# Mutating a minibinder against cAMP regulatory protein

The target is cAMP regulatory protein from Enterobacteriaceae.

Target sequence: MKNESRPGDWLSVIERVTGDPALYELLKYCPLDILRSWQLKHYPRGSLIFRQGEICDEFHLIVKGEIDVFTTADDGRKYSQARYKKGDMLGELEIFERRQYICSVETVSDAALLVLTREEFIRWLGLDNYFNQKILQAVSDQYYQLSKKAGEDILYSLHQRICLVLWQKYQQIQGNIPLNKQQFK

Starting binder: PSEEEEDEAFRELERRFGLLYPVAPRMDEDDLDELARELEERVPDIPSSVRRRFVRRVREVGEEALRR

This is the structural model for those sequences.
């Protein structure tokens, strides 16, 4: 008896990926053994997929629907951080060192996600150089944006914050003209 | 079934399962046999001749890629 075999799910995964150009480009070199490992999970609207503070054990790829990414304050109020959709990943930052999830995520529509365990995700990275380059590029871009923002926050001294307030008042006087926020006094 | 109807059914398989083409070089004969069985179950309305043609095309794509 062949235990733990799930052959029916992989053709369903292939069909869904084939029908979506963005998913196809991401997964077109995914090894067959990894394709067989994907779990396609369906969630009704309002489902909690994972909770802030849980250890990251899985990689998720959204293939249908929309997901709210949020944090919960000590008093229970939610603070929405982002809205994710088809093609977006969950856990790609936390999974490498088995970190805690930074945010909670829940569905705001009926949703479908492709899920791999951490072990399967790491194996995929080792076998698929194309995907490895894609994930490295995505993480590198996130780091670049965080570093750029941190530099801006460090450079905003009290006098720079005063200049920003004056610039905002200038914008108000000139009407609603979109201007580049990189200008400093 | 007309040649045009069979060609359209074949293109439907490509639209639905075209990811199999880049995956094909890694499929052995057991994988191809499993594909044939899964297609029969998933798309029974498509003629068996067209399903077999598609499995053969997947095999050919895989063999062509390995020869490079």

Every structure here is predicted, and the binding outcomes are computed from those models rather than measured.

## 1. M27→Y and E34→Q

Predicted binding with M27→Y and E34→Q worsens sharply. In the binder's loop, Y27 settles against target L32, which methionine only grazed. On helix 2, Q34 still touches target R36 but gives up glutamate's salt bridge to it, along with the hydrogen bond and packing against target W10. New contacts from binder R16 and V23 do not compensate. We cannot apportion the damage between the mutations, and the starting design remains the baseline.

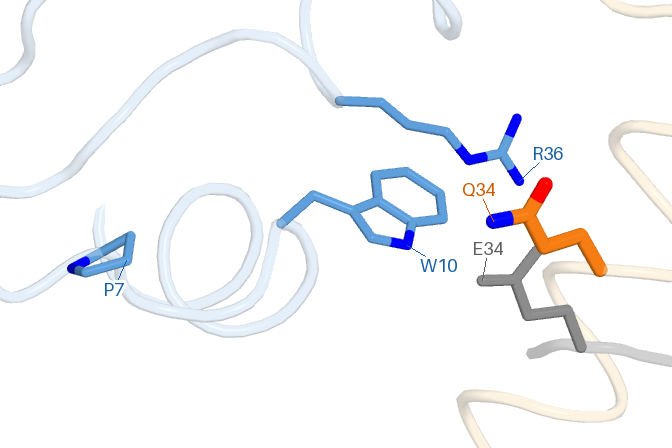
E34→Q near target P7, W10 and R36, with the old side chain in gray, the new one in orange and target residues in blue. Here and below, any dashes link polar atoms that lie close in one sampled model; the description keeps to bonds found in a majority of the models.

## 2. R26→Q

For the R26→Q variant, the computed strength of binding grows. At the end of helix 1, arginine rested against target P31. Glutamine keeps that contact, reaches target L32 and hydrogen-bonds to its backbone, so a shorter, neutral amide seems to fit better here. Elsewhere, binder R42 gains a hydrogen bond to target S12, while binder V23 leaves L32. Q26 joins the baseline.

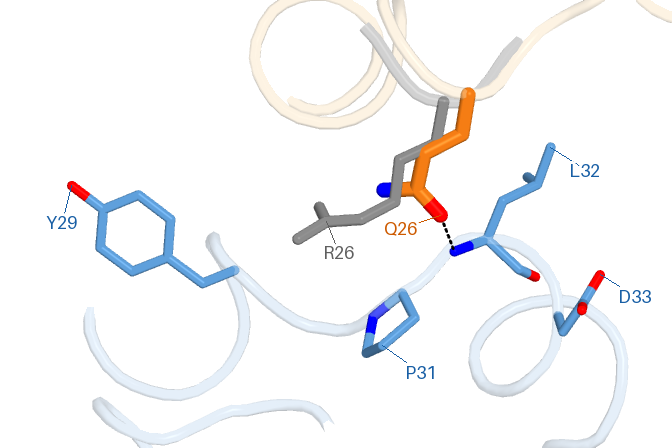
R26→Q beside target Y29, P31, L32 and D33.

## 3. F17→H and L19→S

Together, F17→H and L19→S are predicted to weaken binding drastically, and the binder can no longer be placed reliably. On helix 1, F17 lay against target L11, I14 and E15, and L19 nestled among target I14, V17, Y24, K28 and L35. Making both polar probably strips away too much hydrophobic contact, though their separate effects are unknown. Neither is kept.

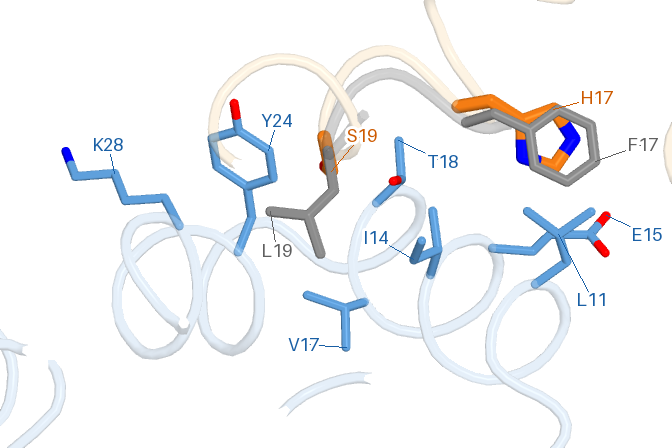
F17→H and L19→S laid onto the baseline pose, near target L11, I14, E15, V17, T18, Y24 and K28.

## 4. P22→W

Modelled binding with P22→W holds about level. This helix 1 proline only brushed target Y24 and K28, whereas tryptophan leans on target Y29 and hydrogen-bonds to the backbone of Y29 and C30. Binder G18 meanwhile loses its backbone hydrogen bond to target T18. The large ring is accommodated without a net benefit, and proline stays.

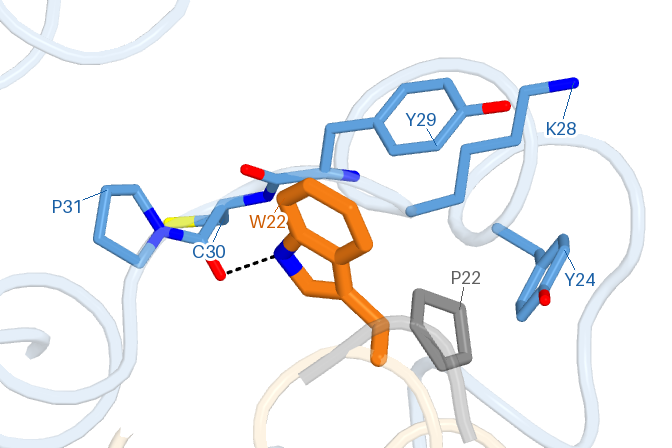
P22→W beside target Y24, K28, Y29, C30 and P31.

## 5. A36→G

For the A36→G variant, predicted binding strength persists. Neither residue at this helix 2 position makes lasting contact with the target. Glycine can loosen a helix, and the neighboring L35 does slip off target L11, but no clear penalty follows. The baseline keeps alanine.

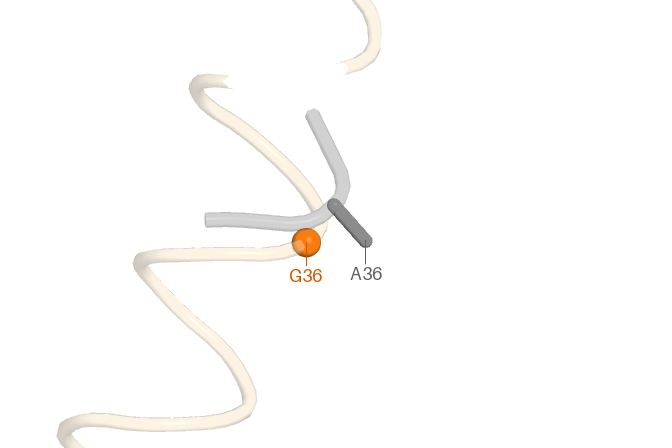
A36→G, with no target residue close enough to be drawn.

## 6. L35→N

L35→N is predicted to weaken binding. The binder's leucine sat against target L11, while asparagine only skims W10 and L11, and binder E34 also loses its hold on W10. Since the previous variant shed the L11 contact harmlessly, that loss alone is an unlikely explanation. More plausibly, a polar amide is a poor neighbor for this hydrophobic patch. Leucine is retained.

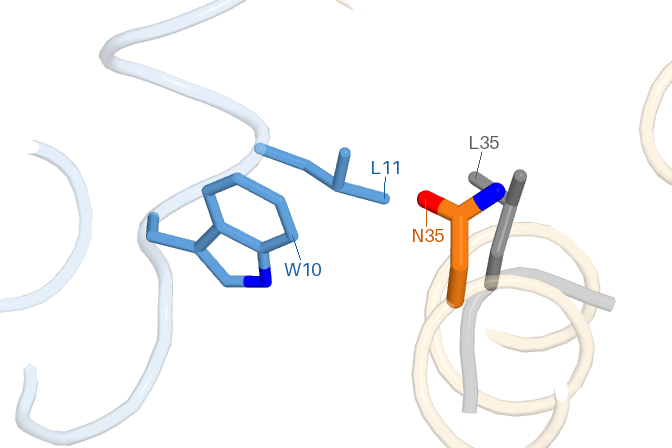
L35→N facing target W10 and L11.

## 7. E38→D and R42→Y

Computed binding with E38→D and R42→Y improves. Both lie on helix 2. E38 touched target L11; the shorter D38 keeps that contact, adds target P7 and hydrogen-bonds to target W10. R42 contacted target L11 and hydrogen-bonded to S12; Y42 spreads over G8, L11 and S12 and hydrogen-bonds to target E15.

Binder V23 also gains contact with target L35, while binder E34 lets go of W10 and binder D31 loses its salt bridge to target R36. Aspartate appears to take over as the tryptophan's partner as tyrosine supplies a broad ring surface, but either mutation could drive the gain. Both enter the baseline.

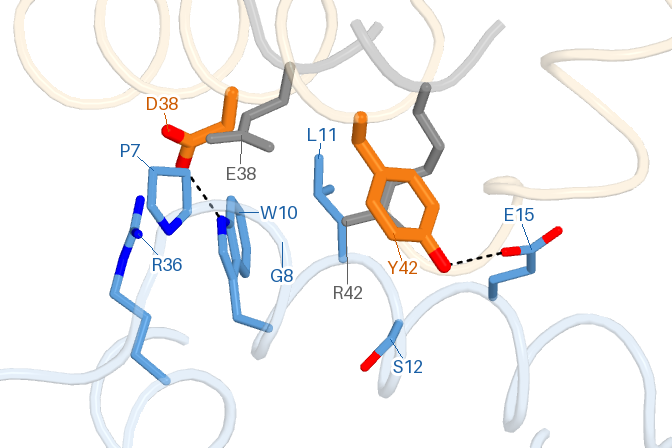
E38→D and R42→Y among target P7, G8, W10, L11, S12, E15 and R36.

## 8. R16→T and P22→Y

For the variant with R16→T and P22→Y, the expected strength of binding shrinks steeply, leaving no dependable model of the complex. On helix 1, R16 lay against target E15 and formed a salt bridge that short, neutral threonine cannot reproduce. P22 touched target K28 in this baseline. Its earlier tolerance of tryptophan casts suspicion on position 16, without clearing the tyrosine. Both mutations are dropped.

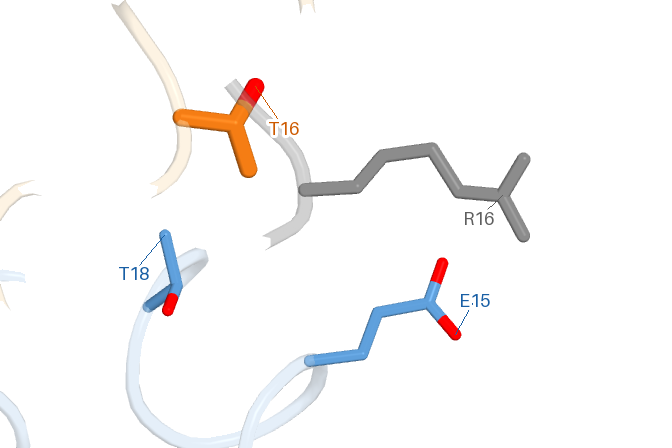
R16→T laid onto the baseline pose, near target E15 and T18.

## 9. R16→W and P22→Q

Combining R16→W with P22→Q is predicted to weaken binding severely, and again the binder's position is uncertain. Tryptophan offers plenty of surface but no positive charge for target E15, while glutamine replaces the proline next to target K28. The missing arginine is the common thread with the previous variant, though neither pair isolates it. The baseline stands.

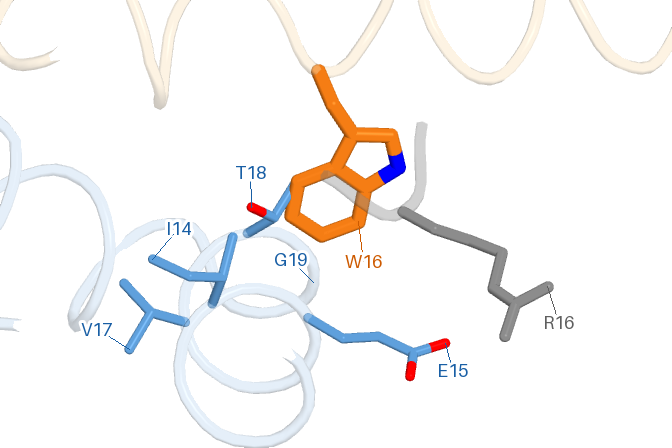
R16→W laid onto the baseline pose, near target I14, E15, V17, T18 and G19.

## 10. E41→I

Predicted binding with E41→I is essentially unchanged. Glutamate and isoleucine both touch target P7 from helix 2. A hydrophobic side chain might seem the better match for proline, but it finds no further partner, which suggests a peripheral position. Glutamate stays.

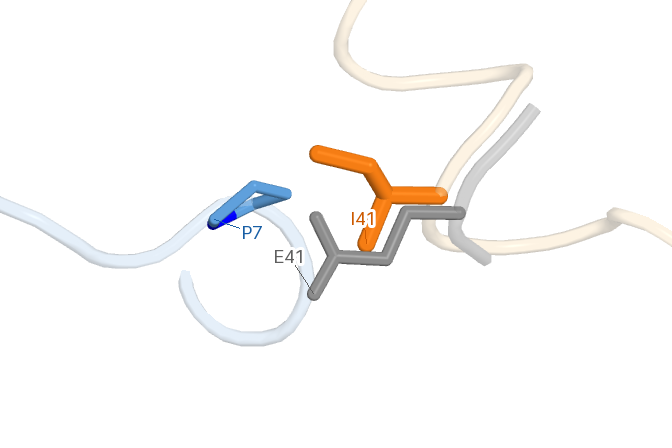
E41→I next to target P7.

## 11. P22→N

For the P22→N variant, modelled binding grows stronger. Where proline simply rested against target K28, asparagine hydrogen-bonds to the K28 backbone and to target Y24. Binder G18 loses its hydrogen bond to target T18, as it did with W22. Tryptophan also made hydrogen bonds, to other residues, so the advantage probably lies in how this compact amide fits Y24 and K28. N22 is carried forward.

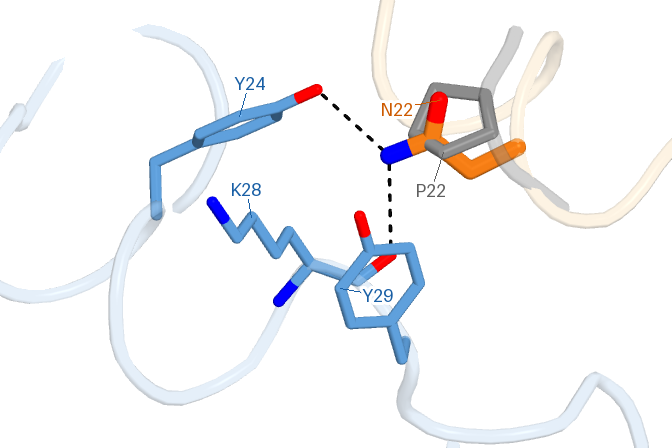
P22→N beside target Y24, K28 and Y29.

## 12. E41→H

E41→H is predicted to leave binding about the same. In the current baseline, E41 has no consistent target contact, and histidine reaches target P7. As with isoleucine, touching that proline seems to be worth little. The mutation is not adopted.

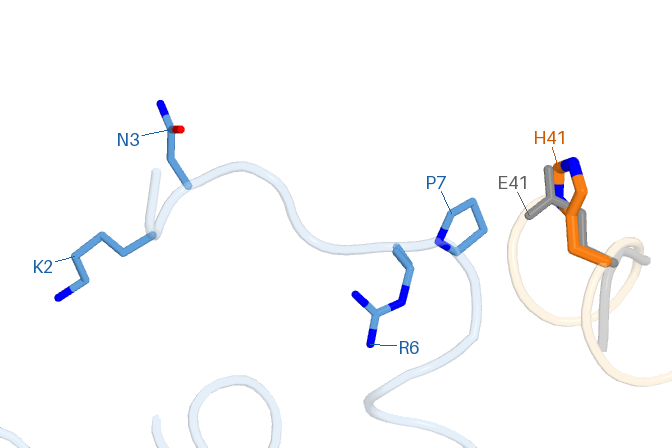
E41→H near target K2, N3, R6 and P7.

## 13. L19→Y

Computed binding with L19→Y worsens. Tyrosine preserves leucine's contacts with target I14, V17, Y24 and L35, and the backbone hydrogen bond to T18. It loses target K28, but adds packing against T18 and L27 and a hydrogen bond to the L27 backbone. The contacts alone do not explain the decline; perhaps this largely hydrophobic pocket fits leucine better than a longer, polar-tipped ring. Leucine stays.

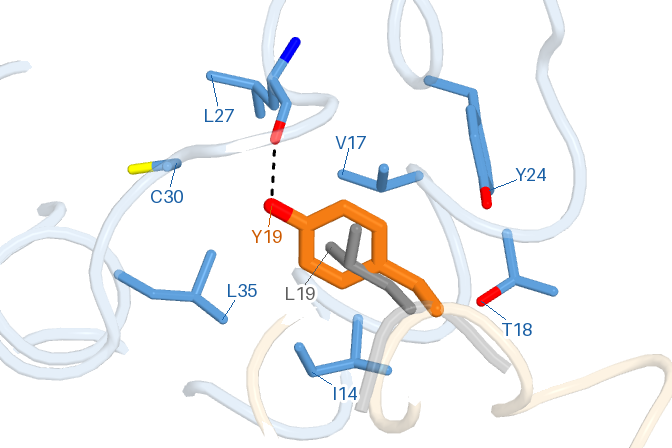
L19→Y among target I14, V17, T18, Y24, L27, C30 and L35.

## 14. E34→D

For the E34→D variant, the expected strength of binding persists. Glutamate formed a salt bridge from helix 2 to target R36, which the shorter aspartate scarcely reaches. That bridge therefore seems dispensable in this baseline, although the negative charge is still present. E34 is kept.

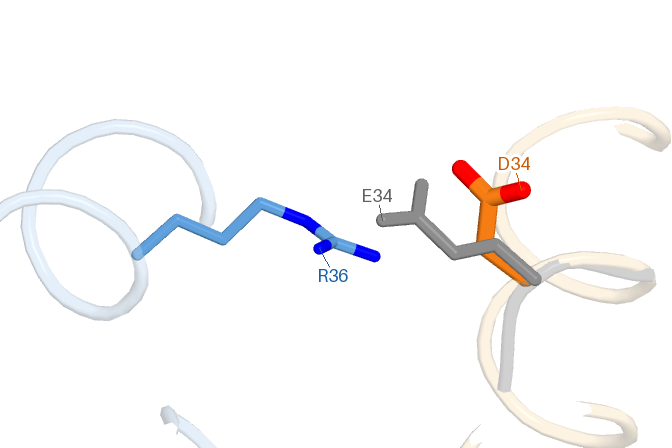
E34→D facing target R36.

## 15. L19→R

L19→R is predicted to weaken binding. Arginine retains most of leucine's contacts and hydrogen-bonds to the backbone of target L27, K28 and C30, while binder D38 picks up target P7. Contact with target L35 is lost, however. As with tyrosine, extra hydrogen bonds bring no gain, probably because a longer side chain with a polar end suits the pocket poorly. The baseline is unchanged.

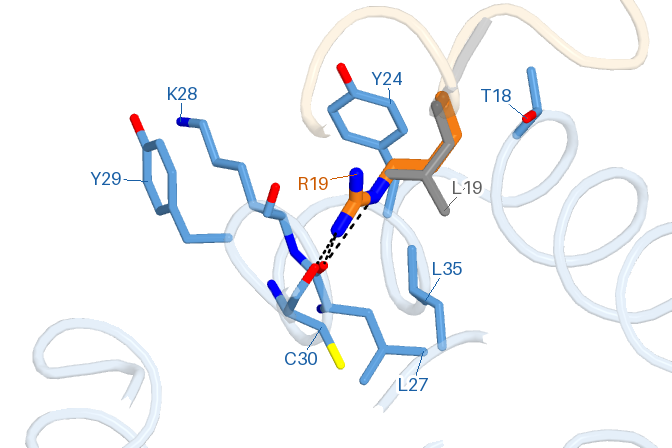
L19→R among target T18, Y24, L27, K28, Y29, C30 and L35.

## 16. F17→L

Modelled binding with F17→L holds. Leucine keeps phenylalanine's contacts with target I14 and E15 but no longer reaches L11, and binder Y42 now packs against E15. A smaller hydrophobic side chain appears sufficient here. With no clear gain, phenylalanine remains.

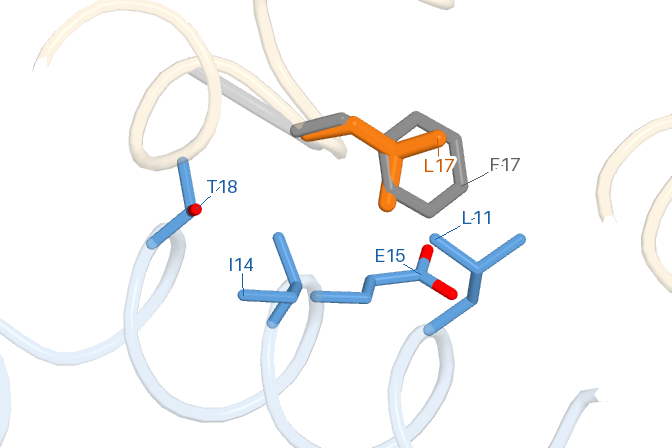
F17→L near target L11, I14, E15 and T18.

## 17. R16→M

For the R16→M variant, predicted binding strength shrinks dramatically, and no reliable placement emerges. Methionine is long and flexible like arginine, but cannot form the salt bridge to target E15. This single mutation shows that replacing R16 is enough to undo the modelled complex, and missing charge would fit the threonine and tryptophan results too. Arginine stays.

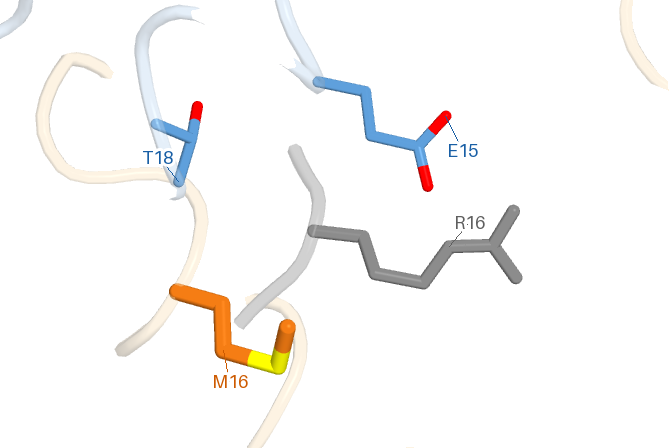
R16→M laid onto the baseline pose, near target E15 and T18.

## The resulting design

The best design carries P22→N, R26→Q, E38→D and R42→Y. It is predicted to bind far better than the starting design, with a confidently modelled interface.

Final binder: PSEEEEDEAFRELERRFGLLYNVAPQMDEDDLDELARDLEEYVPDIPSSVRRRFVRRVREVGEEALRR

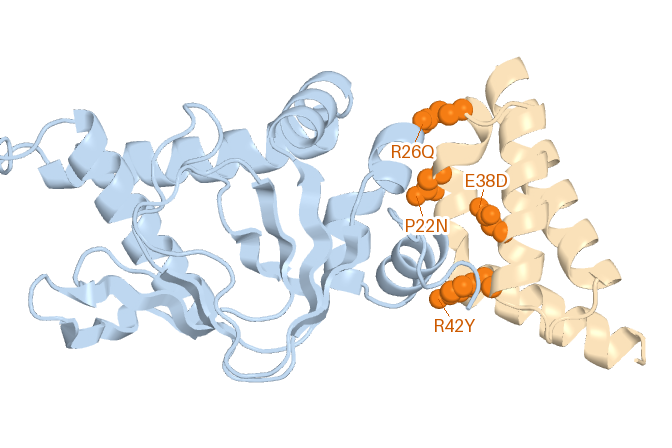
The whole final complex, with the target in pale blue, the binder in pale orange and side chains that differ from the start as orange spheres.

## What this target wants from a binder

The predictions favor a hydrophobic center with well-placed polar groups around it. Binder L19 fills the pocket lined by target I14, V17, Y24 and L35, and leucine is preferred there to tyrosine or arginine. Binder F17, L20, L35 and L39 cover the patch around target W10, L11 and I14, while binder V23 meets target P31, L32 and L35. Position 17 accepts phenylalanine or leucine.

Around that center, the models favor arginine at binder position 16, opposite target E15, and neutral amides at 22 and 26: asparagine for target Y24 and the K28 backbone, glutamine for the L32 backbone. Binder D38 and Y42 are favored as a pair, hydrogen-bonding to target W10 and E15. Binder positions 36 and 41 tolerate the changes tried, as does shortening E34 to aspartate.

The predictions argue against removing R16, putting polar side chains at binder positions 19 or 35, and combining Y27 with Q34. Extra contacts appear to help only when the side chain's size and polarity suit its surroundings.